How does a small protein hold on to a surface that is part grease and part charge? Our site, on phosphoglycerate mutase from Paenibacillus montaniterrae, offered a helix rich in leucine and isoleucine, flanked by loops that mixed hydrophobic side chains with arginine and lysine. A binder had to cover the oily surface without stranding those charges. All the structures were models, so read every effect on binding as a prediction, never a measurement.

The target: MQIGLMRHFKVVAPQAKTFMSAPEFKEWVERYNNAEVECTQWNANDDIEWNLCYSSALPRAIKTAQHIYTNEIYIRDQLNEIHIAPIVEARLKLPLSLWLIAGRIGWLMNLSSQERKMDTLFRTAAIIDEIESLTDNSTNVLIVTHGALMTVLSRELRKRGYTGRVINRPSNGTIYTFSRHLD

The starting binder, 65 residues long: SLYDYIAELSPKEAKELLAVVEYMLKKKKNGELKPPNDEEEFTEQEKKDHEAFLKEMEKITKEQQ

Co-folded model of the target and the binder:
């Protein structure tokens, strides 16, 4: 059984103010979630035939999956990116990059503003459980998802005995393949 | 101001913000503070904004000792 993890195509990022309040940052995140992706001519970086395709429910992942996969795509919220919420709600204005960095550090530290790290681990394990229950060793599954979640997914797959590398800062549109070790 | 903002935070929020700032300062000192997305480097403007923010937070932390 092979699982391919793919990060969605590059997003056409919405314009950001130089400094944003927490509400303005949330509005930017919403526009980013609904933005278009840069669809260029795409070729798979391997010759594996992908029998099933899963995608996150976020538009950028769905648009990517629809561009590269011709059969039915199974959409799952469990594959959504780790959301970045503002770490504070008051009137502080920060650059976009600081809101993003602070929120990701907040997730790492289990701050109450962010998704709990255990919930992230649970939903990634749950989606892999689902995929493994519906497939056999001859099934190759493509998963279109997001950079931060791919790090978590790759660690979970390795814990389950898949051969593959922990993913850090994956390239957009590249498939990173995980394989079960055969006796 | 940043002081006024800090005064509006709950004790929990203030503690959490300071923990994040301490983490940023540690990563910056080691040259390991990196963009959270595809970008390989911060822009020069982003670096200046980050430094100004972190410097002001350090000042506030010292004044509350």
């Amino acid at each position: 059984m092979q699982i391919g993890l793919m990060r969605h195509f590059k997003v056409v990022a919405p314009q950001a103010k130089t400094f944003m309040s927490a509400p303005e940052f949330k509005e930017w995140v919403e526009r980013y979630n609904n933005a278009e992706v840069e669809c260029t001519q795409w070729n798979a970086n391997d010759d594996i035939e992908w029998n099933l395709c899963y995608s996150s429910a976020l538009p950028r992942a769905i648009k990517t999956a629809q561009h590269i996969y011709t059969n039915e795509i199974y959409i799952r919220d469990q594959l959504n990116e780790i959301h970045i919420a503002p770490i504070v709600e008051a009137r502080l204005k920060l650059p976009l990059s600081l809101w993003l960095i602070a929120g990701r550090i907040g997730w790492l530290m289990n701050l109450s503003s962010q998704e709990r790290k255990m919930d992230t681990l649970f939903r990634t394990a749950a989606i892999i459980d689902e995929i493994e229950s519906l497939t056999d060793n001859s099934t190759n599954v493509l998963i279109v998802t997001h950079g931060a979640l791919m790090t978590v997914l790759s660690r979970e797959l390795r814990k389950r005995g898949y051969t593959g590398r922990v993913i850090n800062r994956p390239s957009n549109g590249t498939i990173y393949t995980f394989s079960r070790h055969l006796d | 101001s940043l002081y006024d903002y800090i005064a509006e935070l709950s004790p929990k929020e203030a503690k959490e913000l300071l923990a994040v700032v301490e983490y940023m300062l540690k990563k910056k000192k080691n040259g390991e503070l990196k963009p959270p997305n595809d970008e390989e480097e911060f822009t020069e403007q982003e670096k200046k904004d980050h430094e100004a923010f972190l410097k002001e937070m350090e000042k506030i932390t010292k004044e509350q000792q």

In this three-helix binder, helix 1 lay against target R91 and L92, helix 2 against target I105 and its neighbors, and helix 3 near target L94 and L98. A long loop between the last two helices reached target I101 and R169. A script chose the swaps, always in the binder and always on the best design so far.

The first candidate, L33H+F53L, sent computed binding sharply down. Binder F53, in helix 3, had rested on target L94 and L98, while L33, in the long loop, grazed target I101. The variant had no reliable pose, so whether the polar histidine or the missing ring mattered more stayed open.

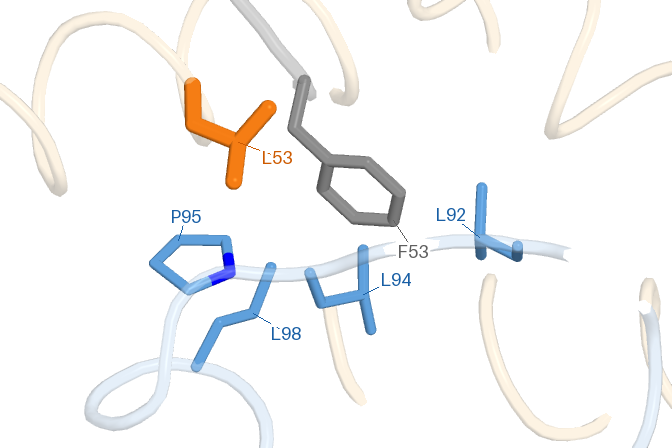
F53L beside target L92, L94, P95 and L98, with the old side chain gray, the new one orange and the target blue. Each close-up shows one of several predicted models, with close polar atoms joined by dashes; the discussion ignores those that don't recur across predictions.

With Y5Q+L33M, predicted affinity decreased greatly. In helix 1, tyrosine had lain against target R91 and L92; glutamine kept L92 and hydrogen-bonded to the backbone of target K93. Methionine, like leucine, only brushed target I101. Farther off, binder E46 and H50 lost touch with target S97, but these changes did not clearly account for so large a drop.

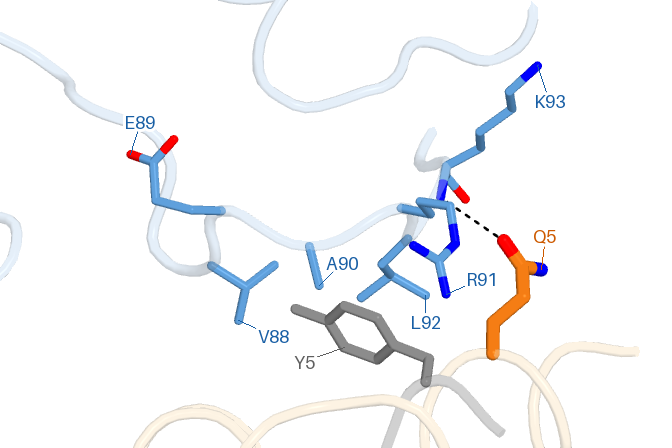
Y5Q beside the target loop from V88 to K93.

Y5F+P36Q was disfavored by the calculation. Phenylalanine held target L92 but not R91. In the long loop, proline had covered target L100 and I101, whereas glutamine merely skimmed target R104, A148 and R169, and the binder shifted. Replacing a rigid, nonpolar ring there may have loosened the loop.

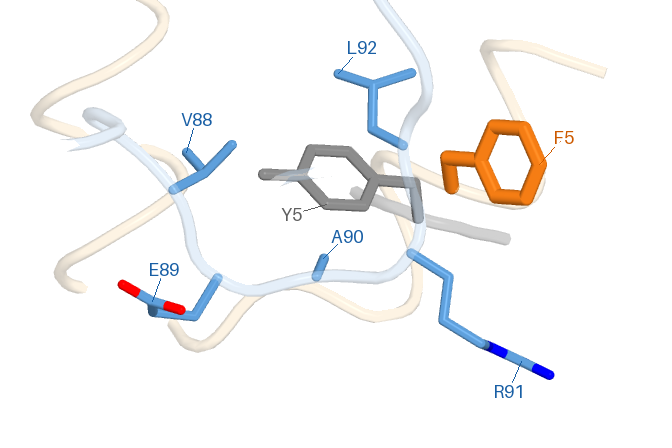
Y5F near target R91 and L92.

L2F+K34Y+F53R was expected to be a far weaker binder, and it could not be placed with confidence. Binder L2, in helix 1, had touched target L92, and K34, in the long loop, had grazed target I101 and R169. Arginine at 53 would bring a charge toward the target's leucines, a plausible cost, though one entangled with the other swaps.

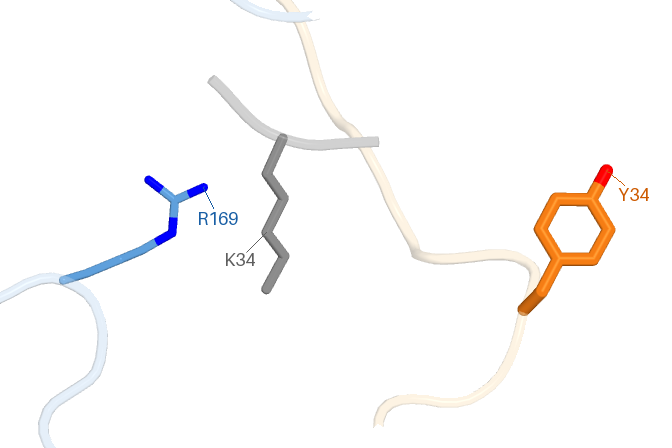
K34Y, superposed on the earlier pose, near target R169.

Computed binding also fell steeply for F42Q+F53L, which gave no dependable model of the complex. Binder F42, in the long loop, had leaned on target I101. Glutamine is a poor partner for isoleucine, and shrinking residue 53 at the same time may have left too little hydrophobic contact.

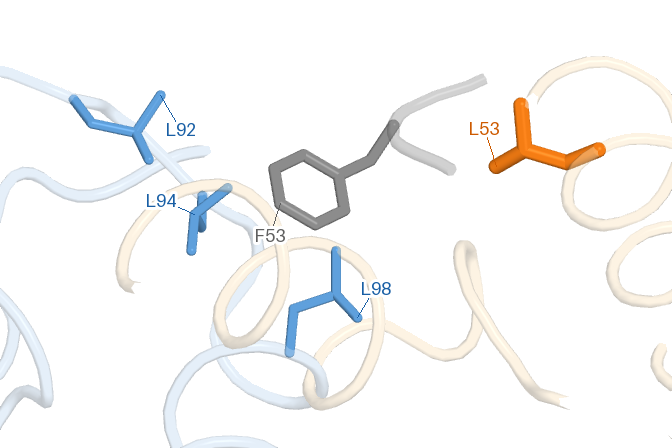
F53L, superposed on the earlier pose, near target L92, L94 and L98.

The calculation strongly disfavored E8A+Y23K+F53M and found no convincing pose. Alanine removed the charge with which binder E8, just after helix 1, had paired with target R91. Lysine replaced a helix 2 ring lying across target I105, L108 and M109, and flexible methionine replaced the ring at 53. Any of these could have contributed.

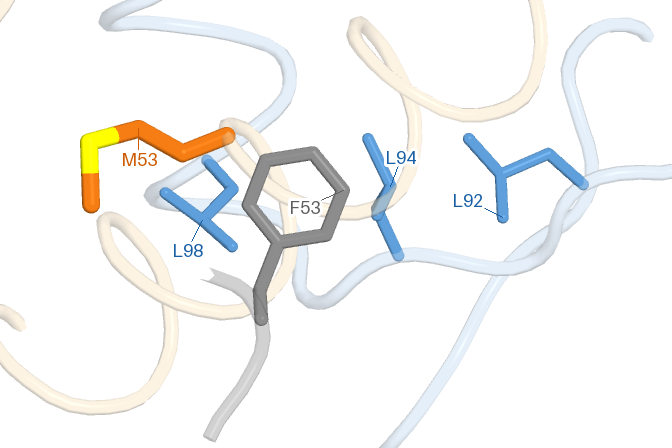
F53M, superposed on the earlier pose, near target L92, L94 and L98.

Next came Y5Q+F53L, and predicted affinity increased greatly. Glutamine again kept target L92 and bonded to the K93 backbone, while leucine sat on target P95 instead of L94 and L98. Binder E8, E13 and L17 gained packing against target R91, V88 and L92, respectively, as E46 and D49 left target S97 and P95.

Notice that each swap had fared badly in other company. Together they may have let the binder settle more closely onto the target's loop, though neither could claim the credit alone. This became the best design so far, and both were carried forward.

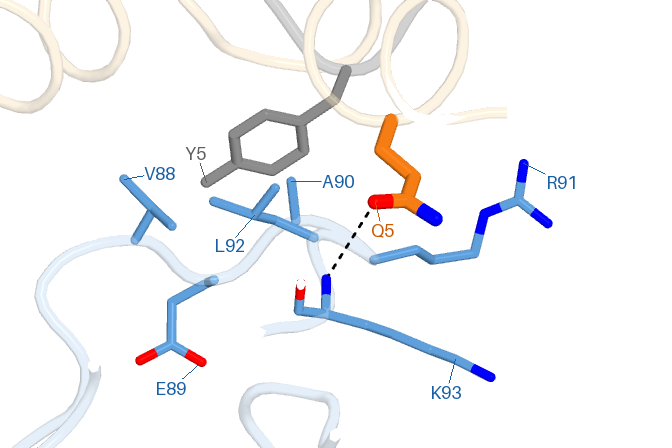
Y5Q with target R91, L92, K93 and the preceding loop residues.

On that new background, P36L+N37Q was expected to reduce affinity severely, and no trustworthy pose emerged. Binder P36 had nestled against target S97, L100 and I101, with N37 only grazing target K10 and R169. Leucine is hydrophobic too, so proline's shape and backbone restraint may have been what the loop missed.

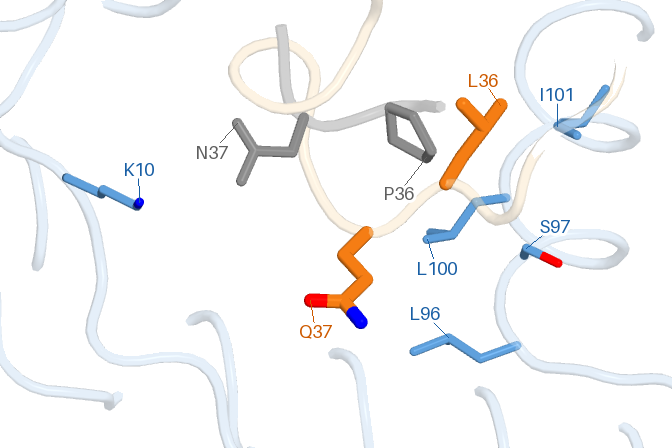
P36L+N37Q near target K10, S97, L100 and I101.

For E16M+V20F, both in helix 2, computed binding went far down, leaving the placement uncertain. Binder E16 had lain against target L111, and V20 had fitted among target I87, A102 and I105. A phenyl ring was perhaps too bulky for the space valine filled.

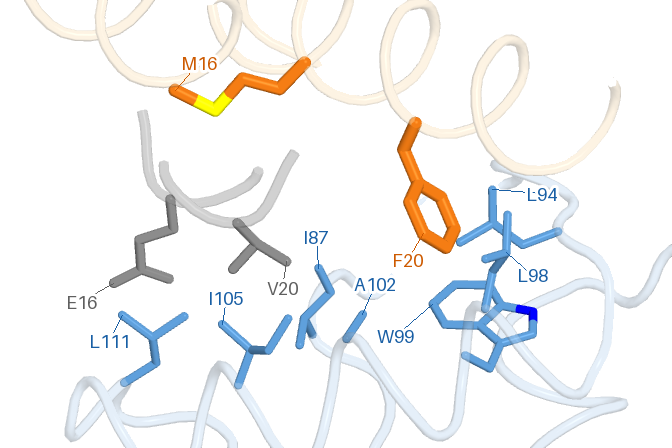
E16M+V20F, superposed on the earlier pose, near target I87, A102, I105 and L111.

L9A+P36Q brought a large decrease in predicted affinity. Just after helix 1, leucine had covered target V88, but the short alanine hardly reached target A90. Glutamine 36 lay on target R104 instead of the proline's patch, and binder P35 lost its backbone hydrogen bond to target R169. Binder L53 picked up target L98, apparently too little compensation.

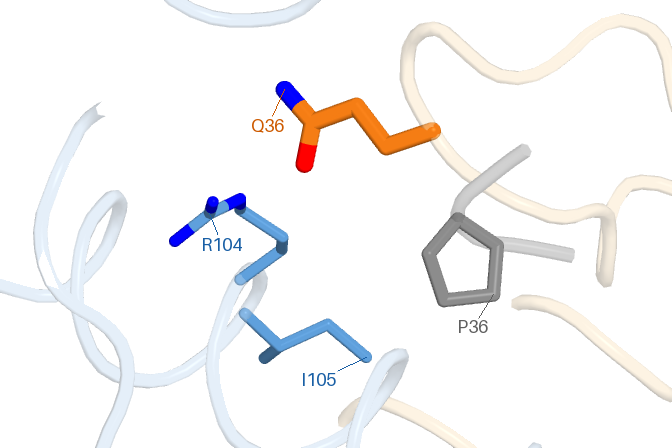
P36Q near target R104 and I105, with the old binder laid onto the new pose.

Q5V+Y23I left computed binding about the same. Valine gave up the bond to target K93 but packed against R91 and L92, and isoleucine covered target I105 and M109 as tyrosine had. Binder K27 gained target I105, while E8 lost its packing on target R91 and E13 let go of target V88 and E89. Gains and losses seemed to cancel, and the swaps were not kept.

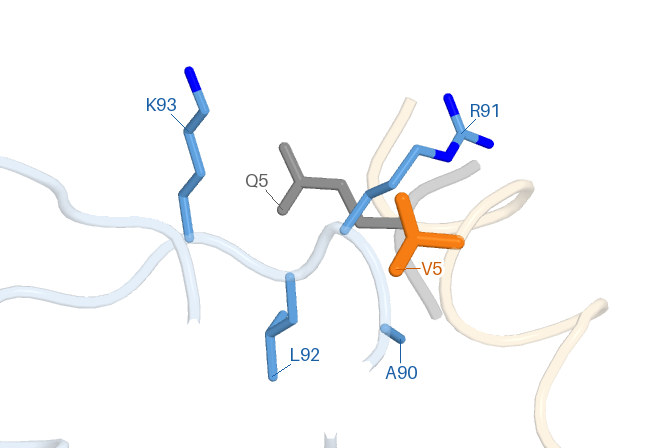
Q5V beside target A90, R91, L92 and K93.

E16W+E39S was heavily disfavored by the calculation, with no settled binding mode. Tryptophan might have crowded target L111, where glutamate's slimmer chain had rested. Serine also removed a negative charge from the long loop, where binder E39 had brushed target K10.

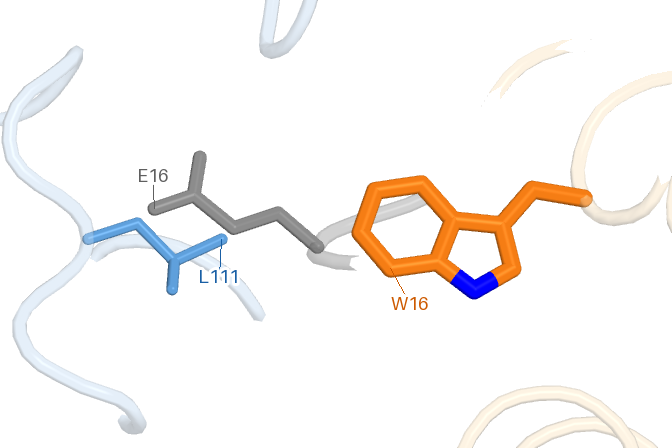
E16W, superposed on the earlier pose, near target L111.

A much weaker binder was expected from Q5R+E13D+V20I, which also lacked a credible pose. Arginine put a positive charge near target R91 and K93. Aspartate shortened a helix 2 side chain that had touched target V88 and bonded to the E89 backbone. Isoleucine enlarged residue 20, again hinting at limited room, although the effects could not be separated.

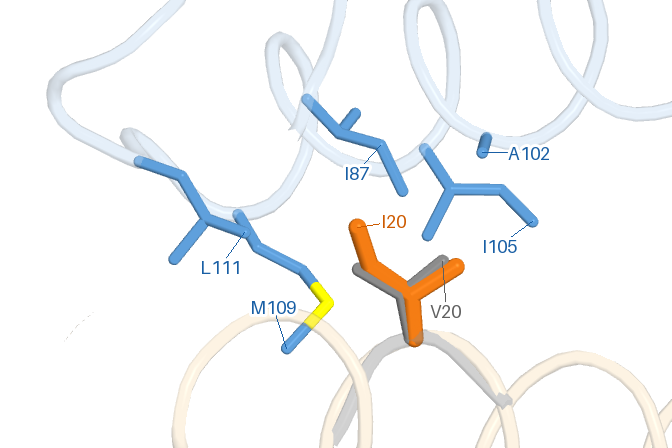
V20I among target I87, A102 and I105.

Predicted affinity dropped markedly with Q5F+K34G, and the model could not locate the binder reliably. Phenylalanine had no amide to offer the target K93 backbone, but valine had managed without one. Glycine removed a side chain that now lay against target R169, and it may have made the long loop too flexible.

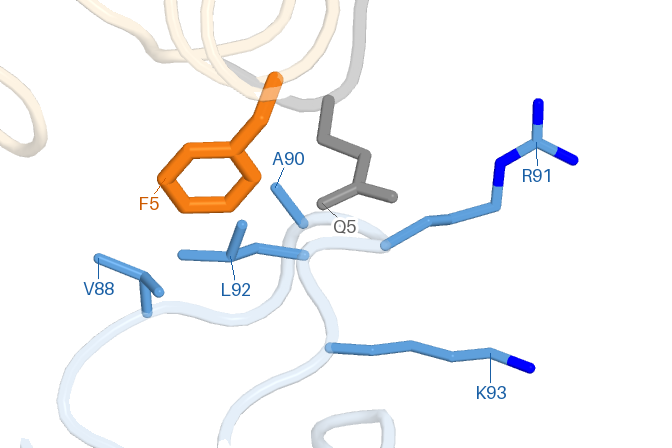
Q5F near target R91, L92 and K93.

E8D+K34G was likewise expected to reduce affinity greatly. Binder E8 had engaged target R91 through a salt bridge, packing and a hydrogen bond to its backbone; aspartate only grazed target A90. Glycine left target R169 and scarcely met I101. Binder I6 gained target L92, but E13 and L17 lost their hold on that loop, suggesting a disturbance well beyond the swapped residues.

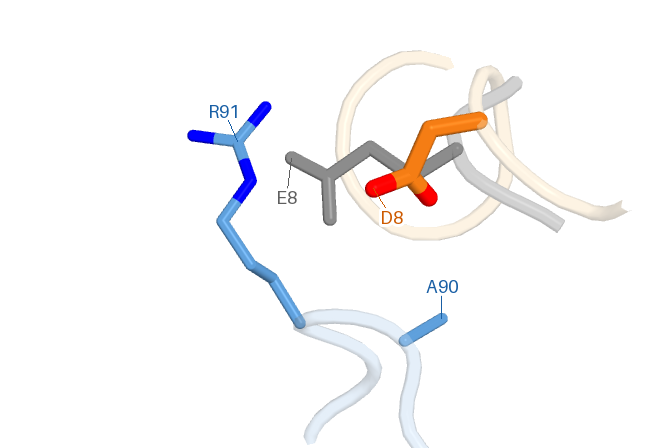
E8D beside target A90 and R91.

With E8D+K27L+Q64L, computed binding went up. Here aspartate kept the salt bridge to target R91, though without glutamate's other contacts, so the shorter acid was workable with K34 in place. Leucine 27, in helix 2, just reached target I105, where lysine had made no lasting contact. Residue 64, late in helix 3, had no stable target contact before or after. The contacts did not readily explain the gain. All three swaps were carried forward in the new best design so far.

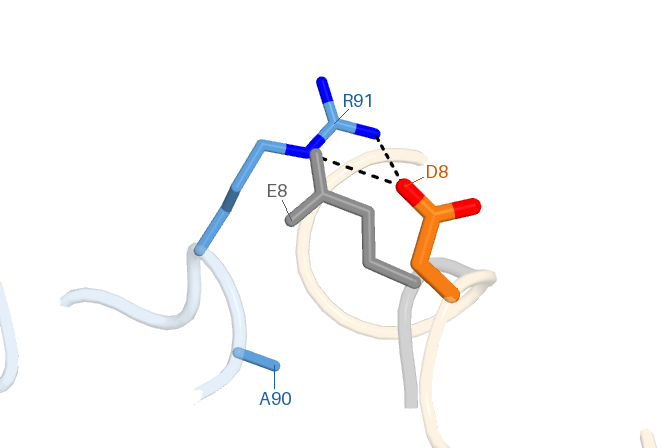
E8D with target A90 and R91.

E16D+L27Y lowered predicted affinity. Aspartate still touched target L111, tyrosine lost leucine's light contact with target I105, and binder Y23 gained target L108. These small differences offered no clear cause, although aspartate's weaker preference for helices might have counted.

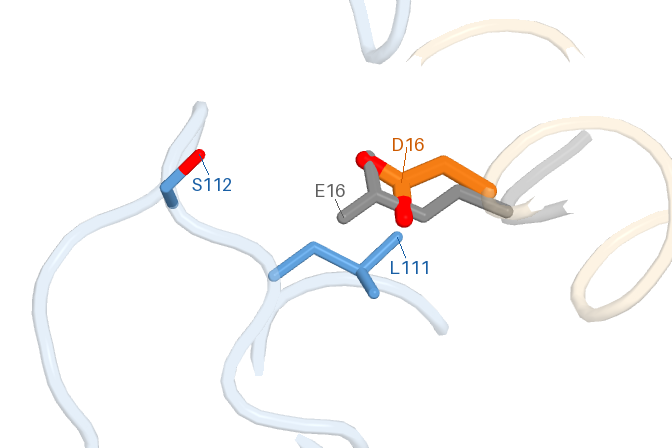
E16D near target L111 and S112.

Q5H+Y23F+E39D was expected to be a much weaker binder. Histidine stayed on target R91 and L92 without the bond to K93. Phenylalanine added target L108 to I105 and M109, and the shorter aspartate lost target K10. Binder M24, L27 and H50 gained contacts with the target helix, while P36 lost target S97 and M57 lost target L92. Extra contact along the helix apparently did not repay losses along the loops.

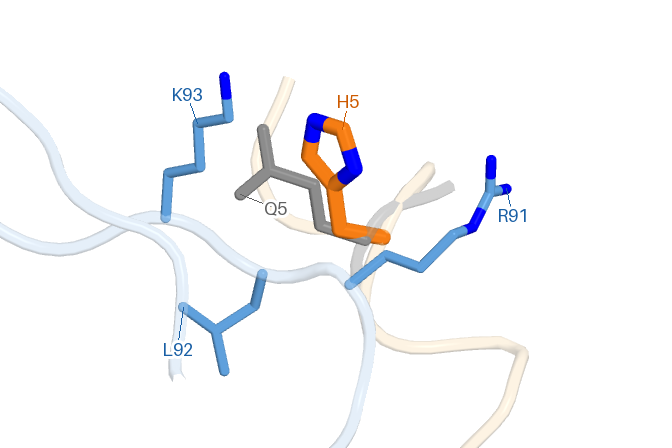
Q5H beside target R91, L92 and K93.

The best design overall was therefore the starting binder with Y5Q+E8D+K27L+F53L+Q64L. Its predicted affinity was far higher than at the start, and its interface was modeled with confidence.

Its sequence: SLYDQIADLSPKEAKELLAVVEYMLKLKKNGELKPPNDEEEFTEQEKKDHEALLKEMEKITKELQ

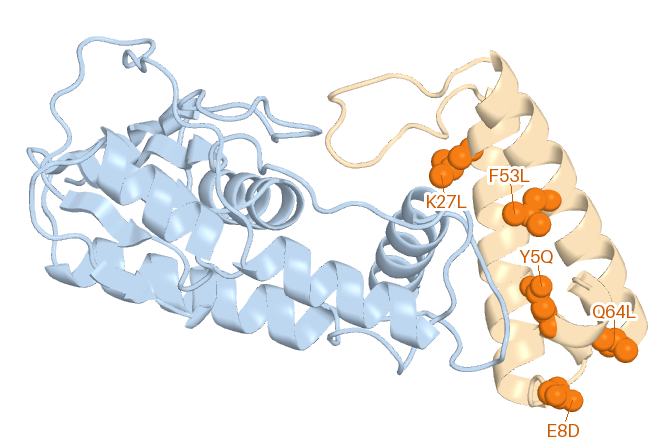
The final complex, with the target pale blue, the binder pale orange and the side chains that differ from the start as orange spheres.

So what did this target want? Every candidate combined swaps, so the lessons were tentative. Along the target loop from V88 to K93, the predictions favored glutamine at binder position 5 together with leucine at 53, an acid at 8 facing R91, and E13 reaching the E89 backbone, with hydrophobic cover from binder L9, L17 and M57. Against the target helix, they favored a compact valine at 20 and hydrophobic bulk at 23, supported by binder M24 and F42. Valine at 5 with isoleucine at 23 was tolerated.

In the binder's long loop, they favored keeping P36 on target L100 and I101, with K34, the P35 backbone and D38 around target R169, and E39 beside target K10. The combinations to avoid, by these predictions, were those that enlarged residue 20, replaced binder E16, L33, K34 or P36, or brought a positive charge to 23 or 53. Above all, the calculation favored particular combinations: the same swap could accompany a large loss with one partner and a large gain with another.